# Side-chain replacements in a minibinder against a radical SAM core domain-containing protein

The target is a radical SAM core domain-containing protein.

Target sequence: QILLKLEDNRLVETVGIPVDDRGTPRLTACVSSQVGCPLRCSFCATGKGGFARNLKGHEIVEQVLAIEESFKHRVTNVVFMGMGEPMLNLKAVLEAHQCLNKELKIGQRMMTISTVGVPNTISKLASHKLQSTLAVSLHAPNQRLRETIVPSAKAYPLEALMDDCKNYFLETGRRVSFEYTLLAGINDEKAHAEELAALLHACGGGYHVNLIPYNPVEGSEYKRPYRKAIQAFVDALESRKITVSVRQTRGLDANAACGQLRNEFQKNPLLESSPPSEPNQLLESSTPSEPSLVPA

Starting binder sequence: QKGKEKVERPVRLKKEAFERLARENPAIDYVYQNRDRRYEIEAEEADKAEKEYRIEIVQYEGDMELLIIMTVDASDVEFVN

Computed backbone of the complex, before any changes:
Amino acid sequence: QILLKLEDNRLVETVGIPVDDRGTPRLTACVSSQVGCPLRCSFCATGKGGFARNLKGHEIVEQVLAIEESFKHRVTNVVFMGMGEPMLNLKAVLEAHQCLNKELKIGQRMMTISTVGVPNTISKLASHKLQSTLAVSLHAPNQRLRETIVPSAKAYPLEALMDDCKNYFLETGRRVSFEYTLLAGINDEKAHAEELAALLHACGGGYHVNLIPYNPVEGSEYKRPYRKAIQAFVDALESRKITVSVRQTRGLDANAACGQLRNEFQKNPLLESSPPSEPNQLLESSTPSEPSLVPA
Amino acid sequence: QKGKEKVERPVRLKKEAFERLARENPAIDYVYQNRDRRYEIEAEEADKAEKEYRIEIVQYEGDMELLIIMTVDASDVEFVN
């Protein structure tokens, strides 16, 4: 929603997400950590014009200030889910995190750091013992499938990722939030849920899984699973003693009770904030990147 | 009394249990930090011998809802009929 012009004239999009529905007002800032993203295959054909540089800590904080100015409201939550991979710019992310916490008085628990996984960075983050949520874009229950959804997964085997997340929990006392977007016919079958349960158990209790039924957007080849498929996936995880959350858009159905999926009602594309972070289109789009994944 | 015969009843997490669960679980922590917003918890028996309940927590946020499904000890909840 807001384009921020940097000192070197590069543009960064930052998104404010207000919530005013009868509770204490909240304003979430979705901030970028890089200009472009090198994990979008900076070594492949799509790398042209992709990654320019890391943002400095103050340039991350300035995004929050710009959101406060535009909305005339204090930012209450921050999610590092905009352009770039935070773990590839961890020093600046930590500097911004400290400033947001200490100077802008945003509680650490109201901040979320998201990652697709970068070798050796989760353990480094754990040593800082932050109280913020670490959200990991998992999206698949096994390495082979994950590589098709999250291409950078080739460089970071699931066994290593899960060991690092287990150690993160042991060091910080906070479970990792694994983000799993349900894609019809791809990763939403009962066998996938059983593989996911086994994978999560290997994390030794240091996990939480957040399921996100895919919200279709124009031009996407992906489809949202039917309600019965989603429920069967959830039931399979629950039968294996996995605590699970589901984050979804409320429907306009007359029976809009808890736990029901509402396909026809959609204001913001949920999947755009959690899929393999291929940010080509985010730089040109004013569509908000809503943090629909992880409750802070 | 058997299988999927649901007897779901409204409950509340006791304060100590809510705080304990929030310290480790980021989804519970999110609900806890935003507990001034509407949320509901329903429980059904999961294991009579172990005195465990299956709970569903739903919190609403604009157009979005967060659903959490977990098993807790019966001592963690109280009924609110």

All structures and changes in binding described here come from computation, not experiment.

## 1. Asp63Ile

Replacing binder Asp63 with isoleucine gives a predicted loss against the parent sequence, the best design so far. In the parent, this loop residue forms a backbone hydrogen bond with target Arg250. Isoleucine may suit that charged neighbour less well, but the candidate cannot be placed reliably and is set aside.

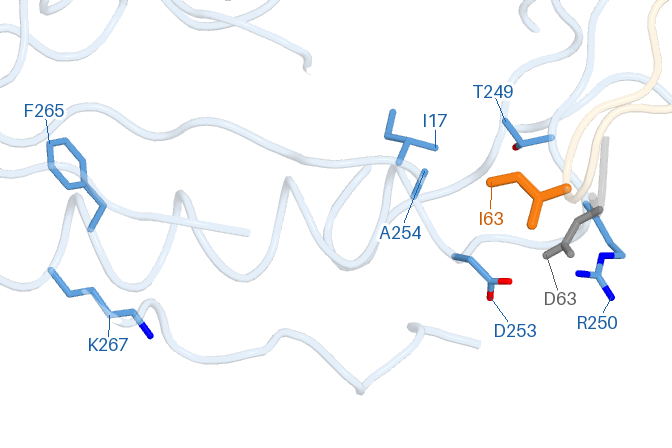
Asp63Ile near target Thr249 and Arg250, with the old side chain gray, the new one orange and target residues blue. Each close-up shows one of several predicted models, with close polar atoms joined by dashes; some don't hold up in repeat predictions, and the text doesn't count them.

## 2. Arg54Tyr + Leu66Ala

With Arg54Tyr + Leu66Ala, the modelled interaction gets much weaker. Tyrosine cannot reproduce the salt bridge from binder Arg54, on strand 3, to target Glu238, while Leu66 on strand 4 only grazes the target in the parent. The missing charge is a plausible cause, although the replacements are not separated and the new arrangement is uncertain.

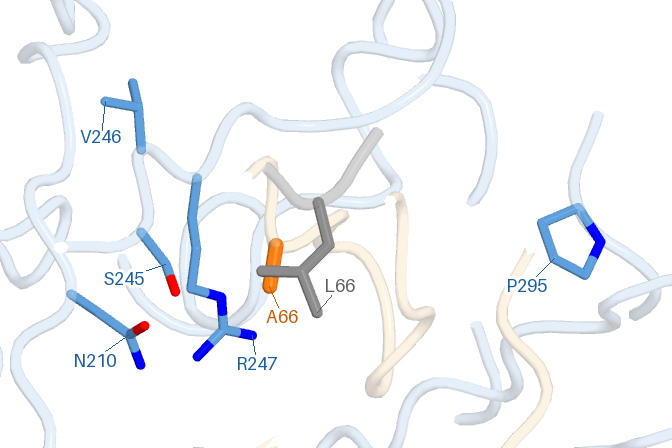
Leu66Ala beside target Ser245, Val246 and Arg247.

## 3. Glu24Leu

Glu24Leu brings a predicted gain and enters the parent sequence. In binder helix 1, glutamate meets target Arg175 through a backbone hydrogen bond, whereas leucine rests against target Phe169. Pairing a nonpolar side chain with the aromatic ring probably accounts for the improvement.

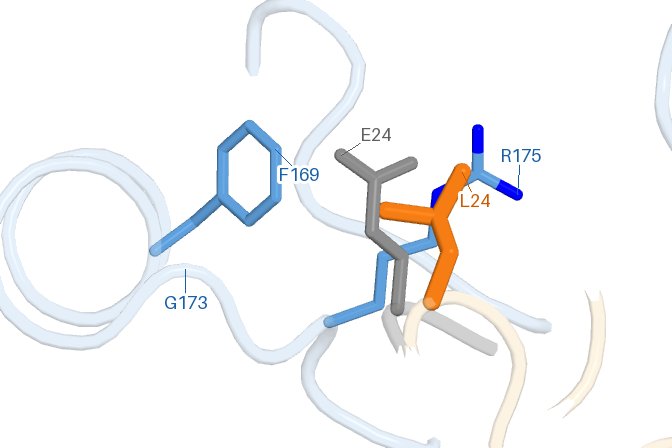
Glu24Leu with target Phe169, Gly173 and Arg175.

## 4. Tyr60His

Predicted binding is essentially unchanged by Tyr60His, so tyrosine stays. On binder strand 3, tyrosine lies against target Arg250, and histidine hydrogen-bonds to it instead. The two contacts appear to be of similar value.

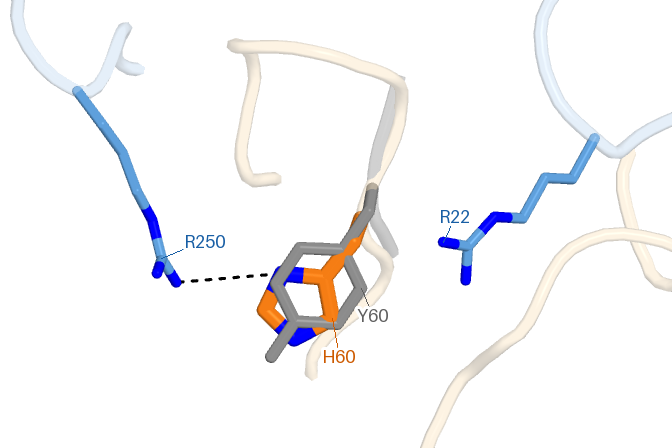
Tyr60His near target Arg22 and Arg250.

## 5. Ala22Gln + Asp63Gln

Ala22Gln + Asp63Gln produces a large predicted loss. Binder Gln22 reaches from helix 1 to hydrogen-bond with target Arg109, and Gln63 keeps the backbone bond to target Arg250. Elsewhere, target Arg26 gains a salt bridge to binder Asp36 but loses its links to Tyr30 and Glu61, and binder Arg37 parts from target Asp21. These indirect losses may outweigh the additions.

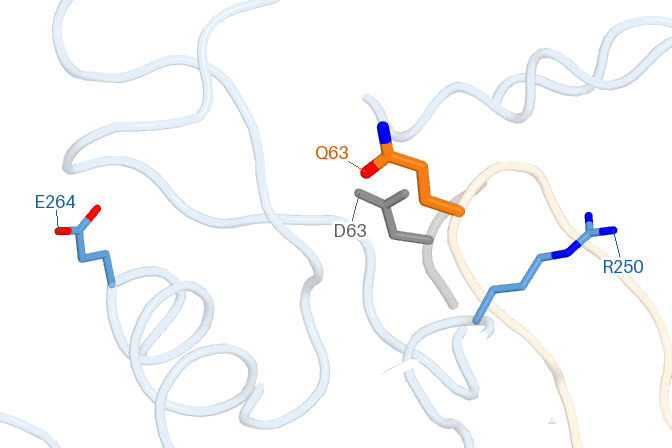
Asp63Gln with target Arg250 and Glu264.

## 6. Pro26Glu + Met64Arg

The modelled interaction weakens with Pro26Glu + Met64Arg. Pro26, in binder helix 2, nestles against target Thr133, Arg175, Ser177 and His208. Glutamate gains a salt bridge to target Arg174 but gives up Arg175 and His208. On strand 4, Arg64 retains only Thr249 of the target stretch Arg247 to Thr249 that methionine covers. Reduced packing at either site could be responsible.

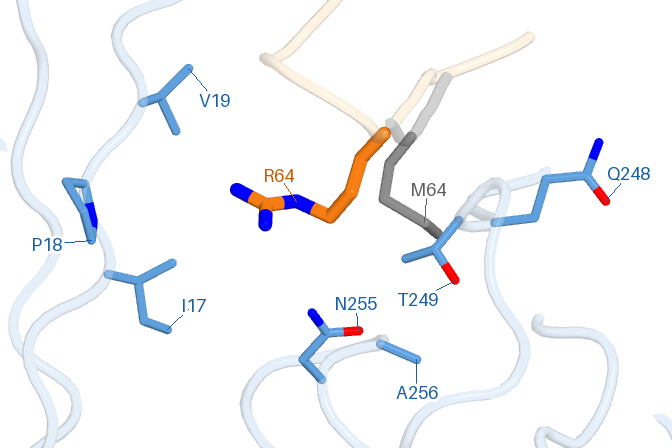
Met64Arg near target Val19, Gln248 and Thr249.

## 7. Leu24Glu + Arg37Lys

A large predicted loss follows Leu24Glu + Arg37Lys. Restoring glutamate removes the contact with target Phe169, undoing the gain of candidate 3. In the binder loop, Lys37 still bonds to the backbone of target Thr24 but lacks arginine's salt bridge to target Asp21, which may add to the cost.

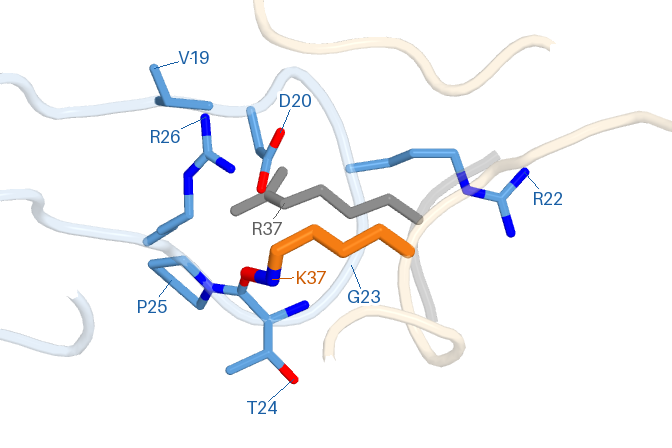
Arg37Lys beside target Asp20, Thr24 and Arg26.

## 8. Gln33Glu

Gln33Glu makes the modelled interaction much weaker. This helix 2 position stays against target Met110 and adds a salt bridge to target Arg109. Elsewhere, binder Tyr60 leaves target Arg250, while binder Asp63 and Leu66 gain contacts. These mostly favorable changes do not explain the result.

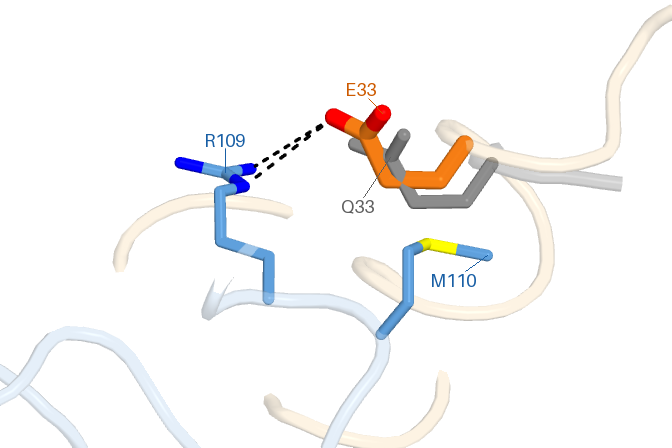
Gln33Glu with target Arg109 and Met110.

## 9. Glu61Arg + Met64Val

For Glu61Arg + Met64Val, the predicted loss is large. Binder Glu61, on strand 3, pairs with target Arg26 and Arg247, so reversing its charge is likely to cause repulsion. Valine also has less reach than methionine toward the target strand. Without a dependable model of this complex, both explanations remain tentative.

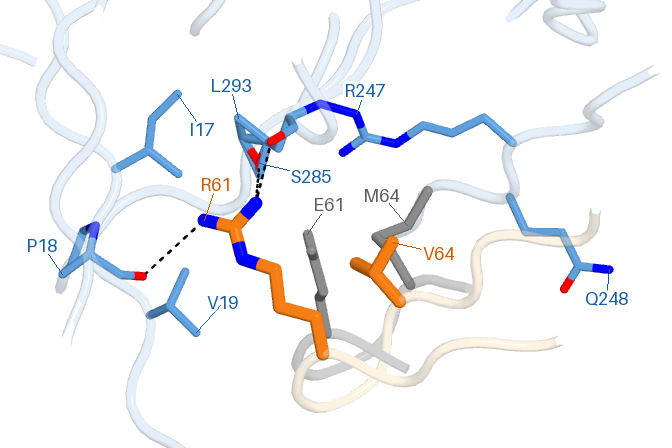
Glu61Arg + Met64Val near target Val19, Arg247 and Gln248.

## 10. Asp29Tyr + Ile68Glu

Predicted binding falls sharply with Asp29Tyr + Ile68Glu, and the binder's position becomes uncertain. Asp29 in helix 2 bridges target Arg109 and Arg174 through a charge that tyrosine lacks. Binder Ile68 only brushes target Thr243 to Ser245, though glutamate might unsettle strand 4 itself. Either replacement could contribute.

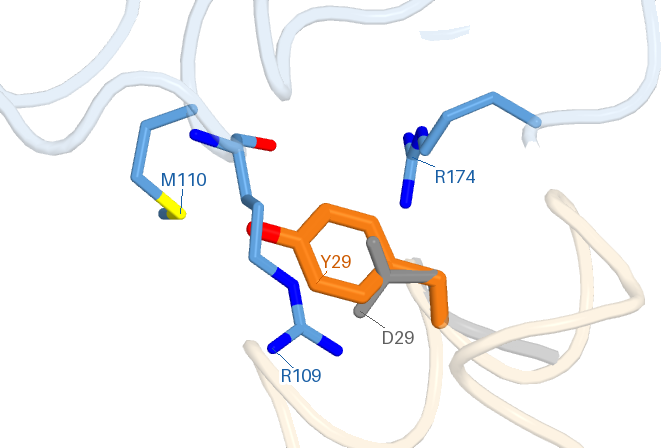
Asp29Tyr, overlaid on the parent pose, with target Arg109, Met110 and Arg174.

## 11. Asp36Pro + Met64Glu

With Asp36Pro + Met64Glu, the modelled interaction gets stronger, and both replacements join the parent sequence. Proline gives up the hydrogen bonds from binder Asp36 to target Thr24 but may stiffen the loop. Glu64 stays against target Gln248 and bonds to the backbone of target Gly259, and its charge may suit the nearby arginines. The gain cannot be assigned to either alone.

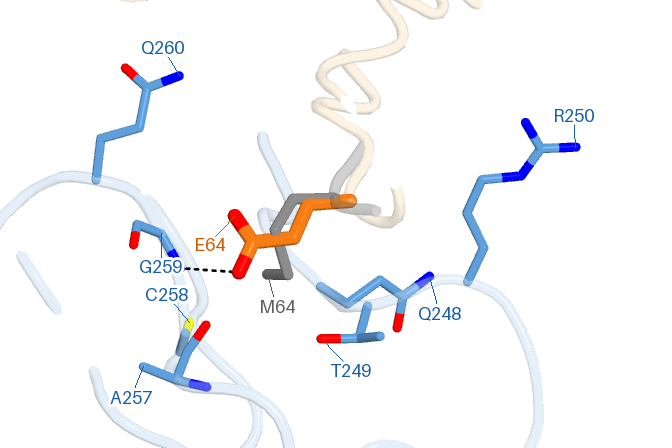
Met64Glu near target Gln248, Arg250 and Gly259.

## 12. Ala22Lys + Arg23Ala

Ala22Lys + Arg23Ala leads to a large predicted loss. Removing binder Arg23 should relieve repulsion from target Arg109, but lysine puts a new positive charge on helix 1, near target Arg109 and Arg174. That exchange may be unfavorable, though no trustworthy structure emerges to support the idea.

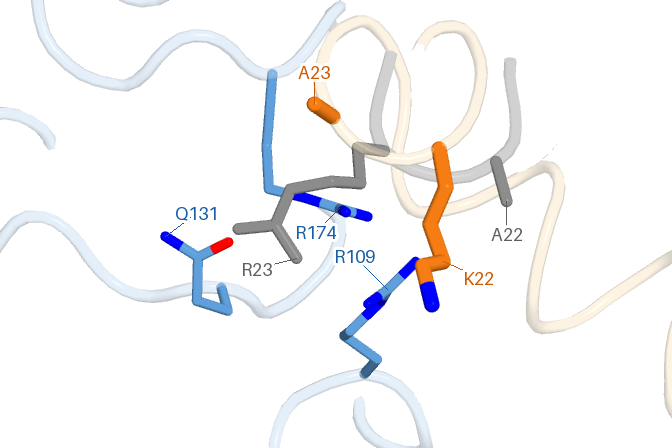
Ala22Lys + Arg23Ala, overlaid on the parent pose, with target Arg109, Gln131 and Arg174.

## 13. Asp29Glu + Arg37Lys

Asp29Glu + Arg37Lys greatly weakens the modelled interaction, despite conserving both charges. Binder Glu29 keeps the salt bridges to target Arg109 and Arg174, but Lys37 loses the one to target Asp21. The binder also shifts, separating its Leu24 from target Phe169. Both candidates carrying Lys37 fare badly, although neither tests it alone.

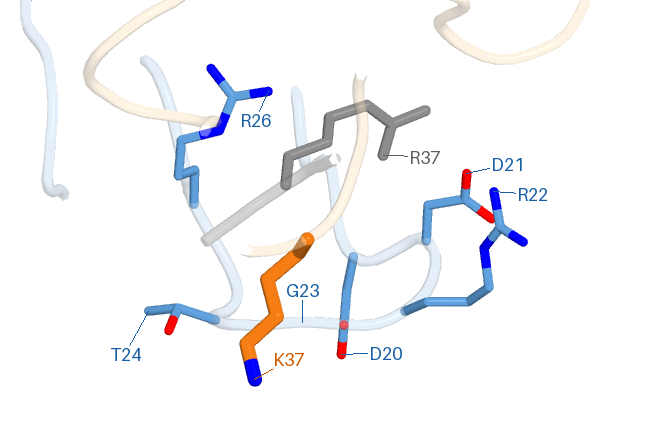
Arg37Lys with target Asp21, Gly23 and Arg26.

## 14. Asn25Asp + Ile69Tyr

Asn25Asp + Ile69Tyr yields a predicted gain and becomes the parent sequence. Binder loop residue Asp25 keeps asparagine's hydrogen bond to target His208 and adds a salt bridge to target Arg175. On strand 4, Tyr69 preserves the backbone bond to target Val244 and extends its packing from Glu238 to Val234 and Val244. Charge pairing and the broader ring may both help.

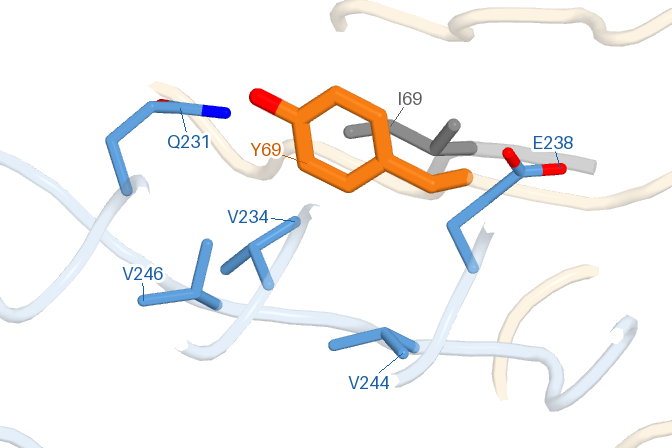
Ile69Tyr beside target Val234, Glu238 and Val244.

## 15. Glu65Val

Glu65Val leaves predicted binding about level and is not adopted. Either residue on binder strand 4 bonds to the backbone of target Gln248 and lies against Arg250. This suggests that main-chain pairing matters more here than charge.

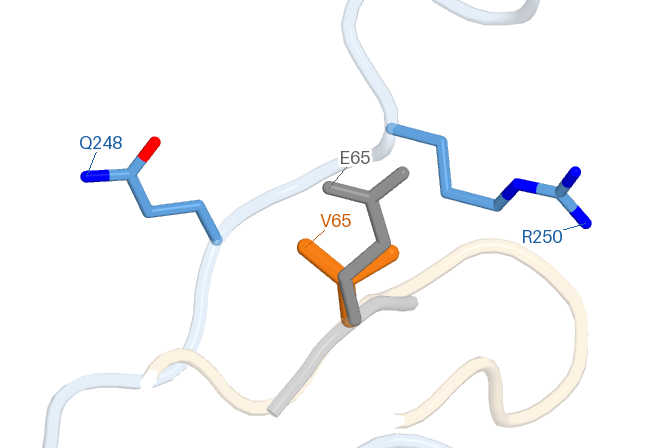
Glu65Val with target Gln248 and Arg250.

## 16. Leu24Asp + Asn34Gln

The result of Leu24Asp + Asn34Gln is a predicted loss, so the parent sequence stands. In helix 2, Gln34 maintains asparagine's contacts with target Arg26. Asp24 keeps the backbone bond to target Arg175 but loses leucine's packing against Phe169 and Arg175. This is the likelier cause, since glutamate at binder position 24 also does worse than leucine.

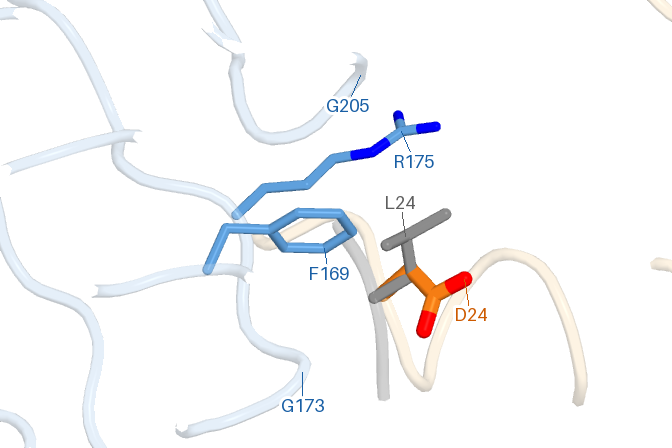
Leu24Asp near target Phe169 and Arg175.

## The resulting design and the target's preferences

The best design is candidate 14, which carries Glu24Leu + Asn25Asp + Asp36Pro + Met64Glu + Ile69Tyr and shows a large predicted gain over the start.

Final binder sequence: QKGKEKVERPVRLKKEAFERLARLDPAIDYVYQNRPRRYEIEAEEADKAEKEYRIEIVQYEGDEELLIYMTVDASDVEFVN

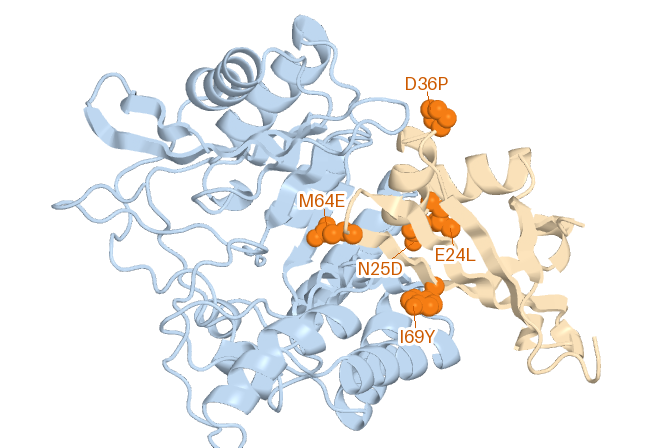
The final complex, with the target pale blue, the binder pale orange and side chains that differ from the start as orange spheres.

The predictions favor a binder that grips two regions. In the first, binder position 24 prefers a nonpolar side chain against target Phe169, the only gain traced to a single replacement. Beside it, compact Pro26 and acidic Asp25 and Asp29 complement a target surface bearing Arg109, Arg174 and Arg175.

In the second, binder strand 4 pairs its backbone with target Val244, Val246 and Gln248. The favored design has an aromatic residue at 69 and an acid at 64, and keeps Arg54 and Glu61 opposite target Glu238 and Arg247, respectively. Support for these choices, and for binder Pro36 and Arg37, comes from paired replacements.

The predictions argue against acids at binder positions 24 and 33 and, less certainly, against positive charge at 22, 61 or 64, lysine at 37 and removal of Asp63. Even on this arginine-rich target, an added salt bridge does not guarantee a predicted gain.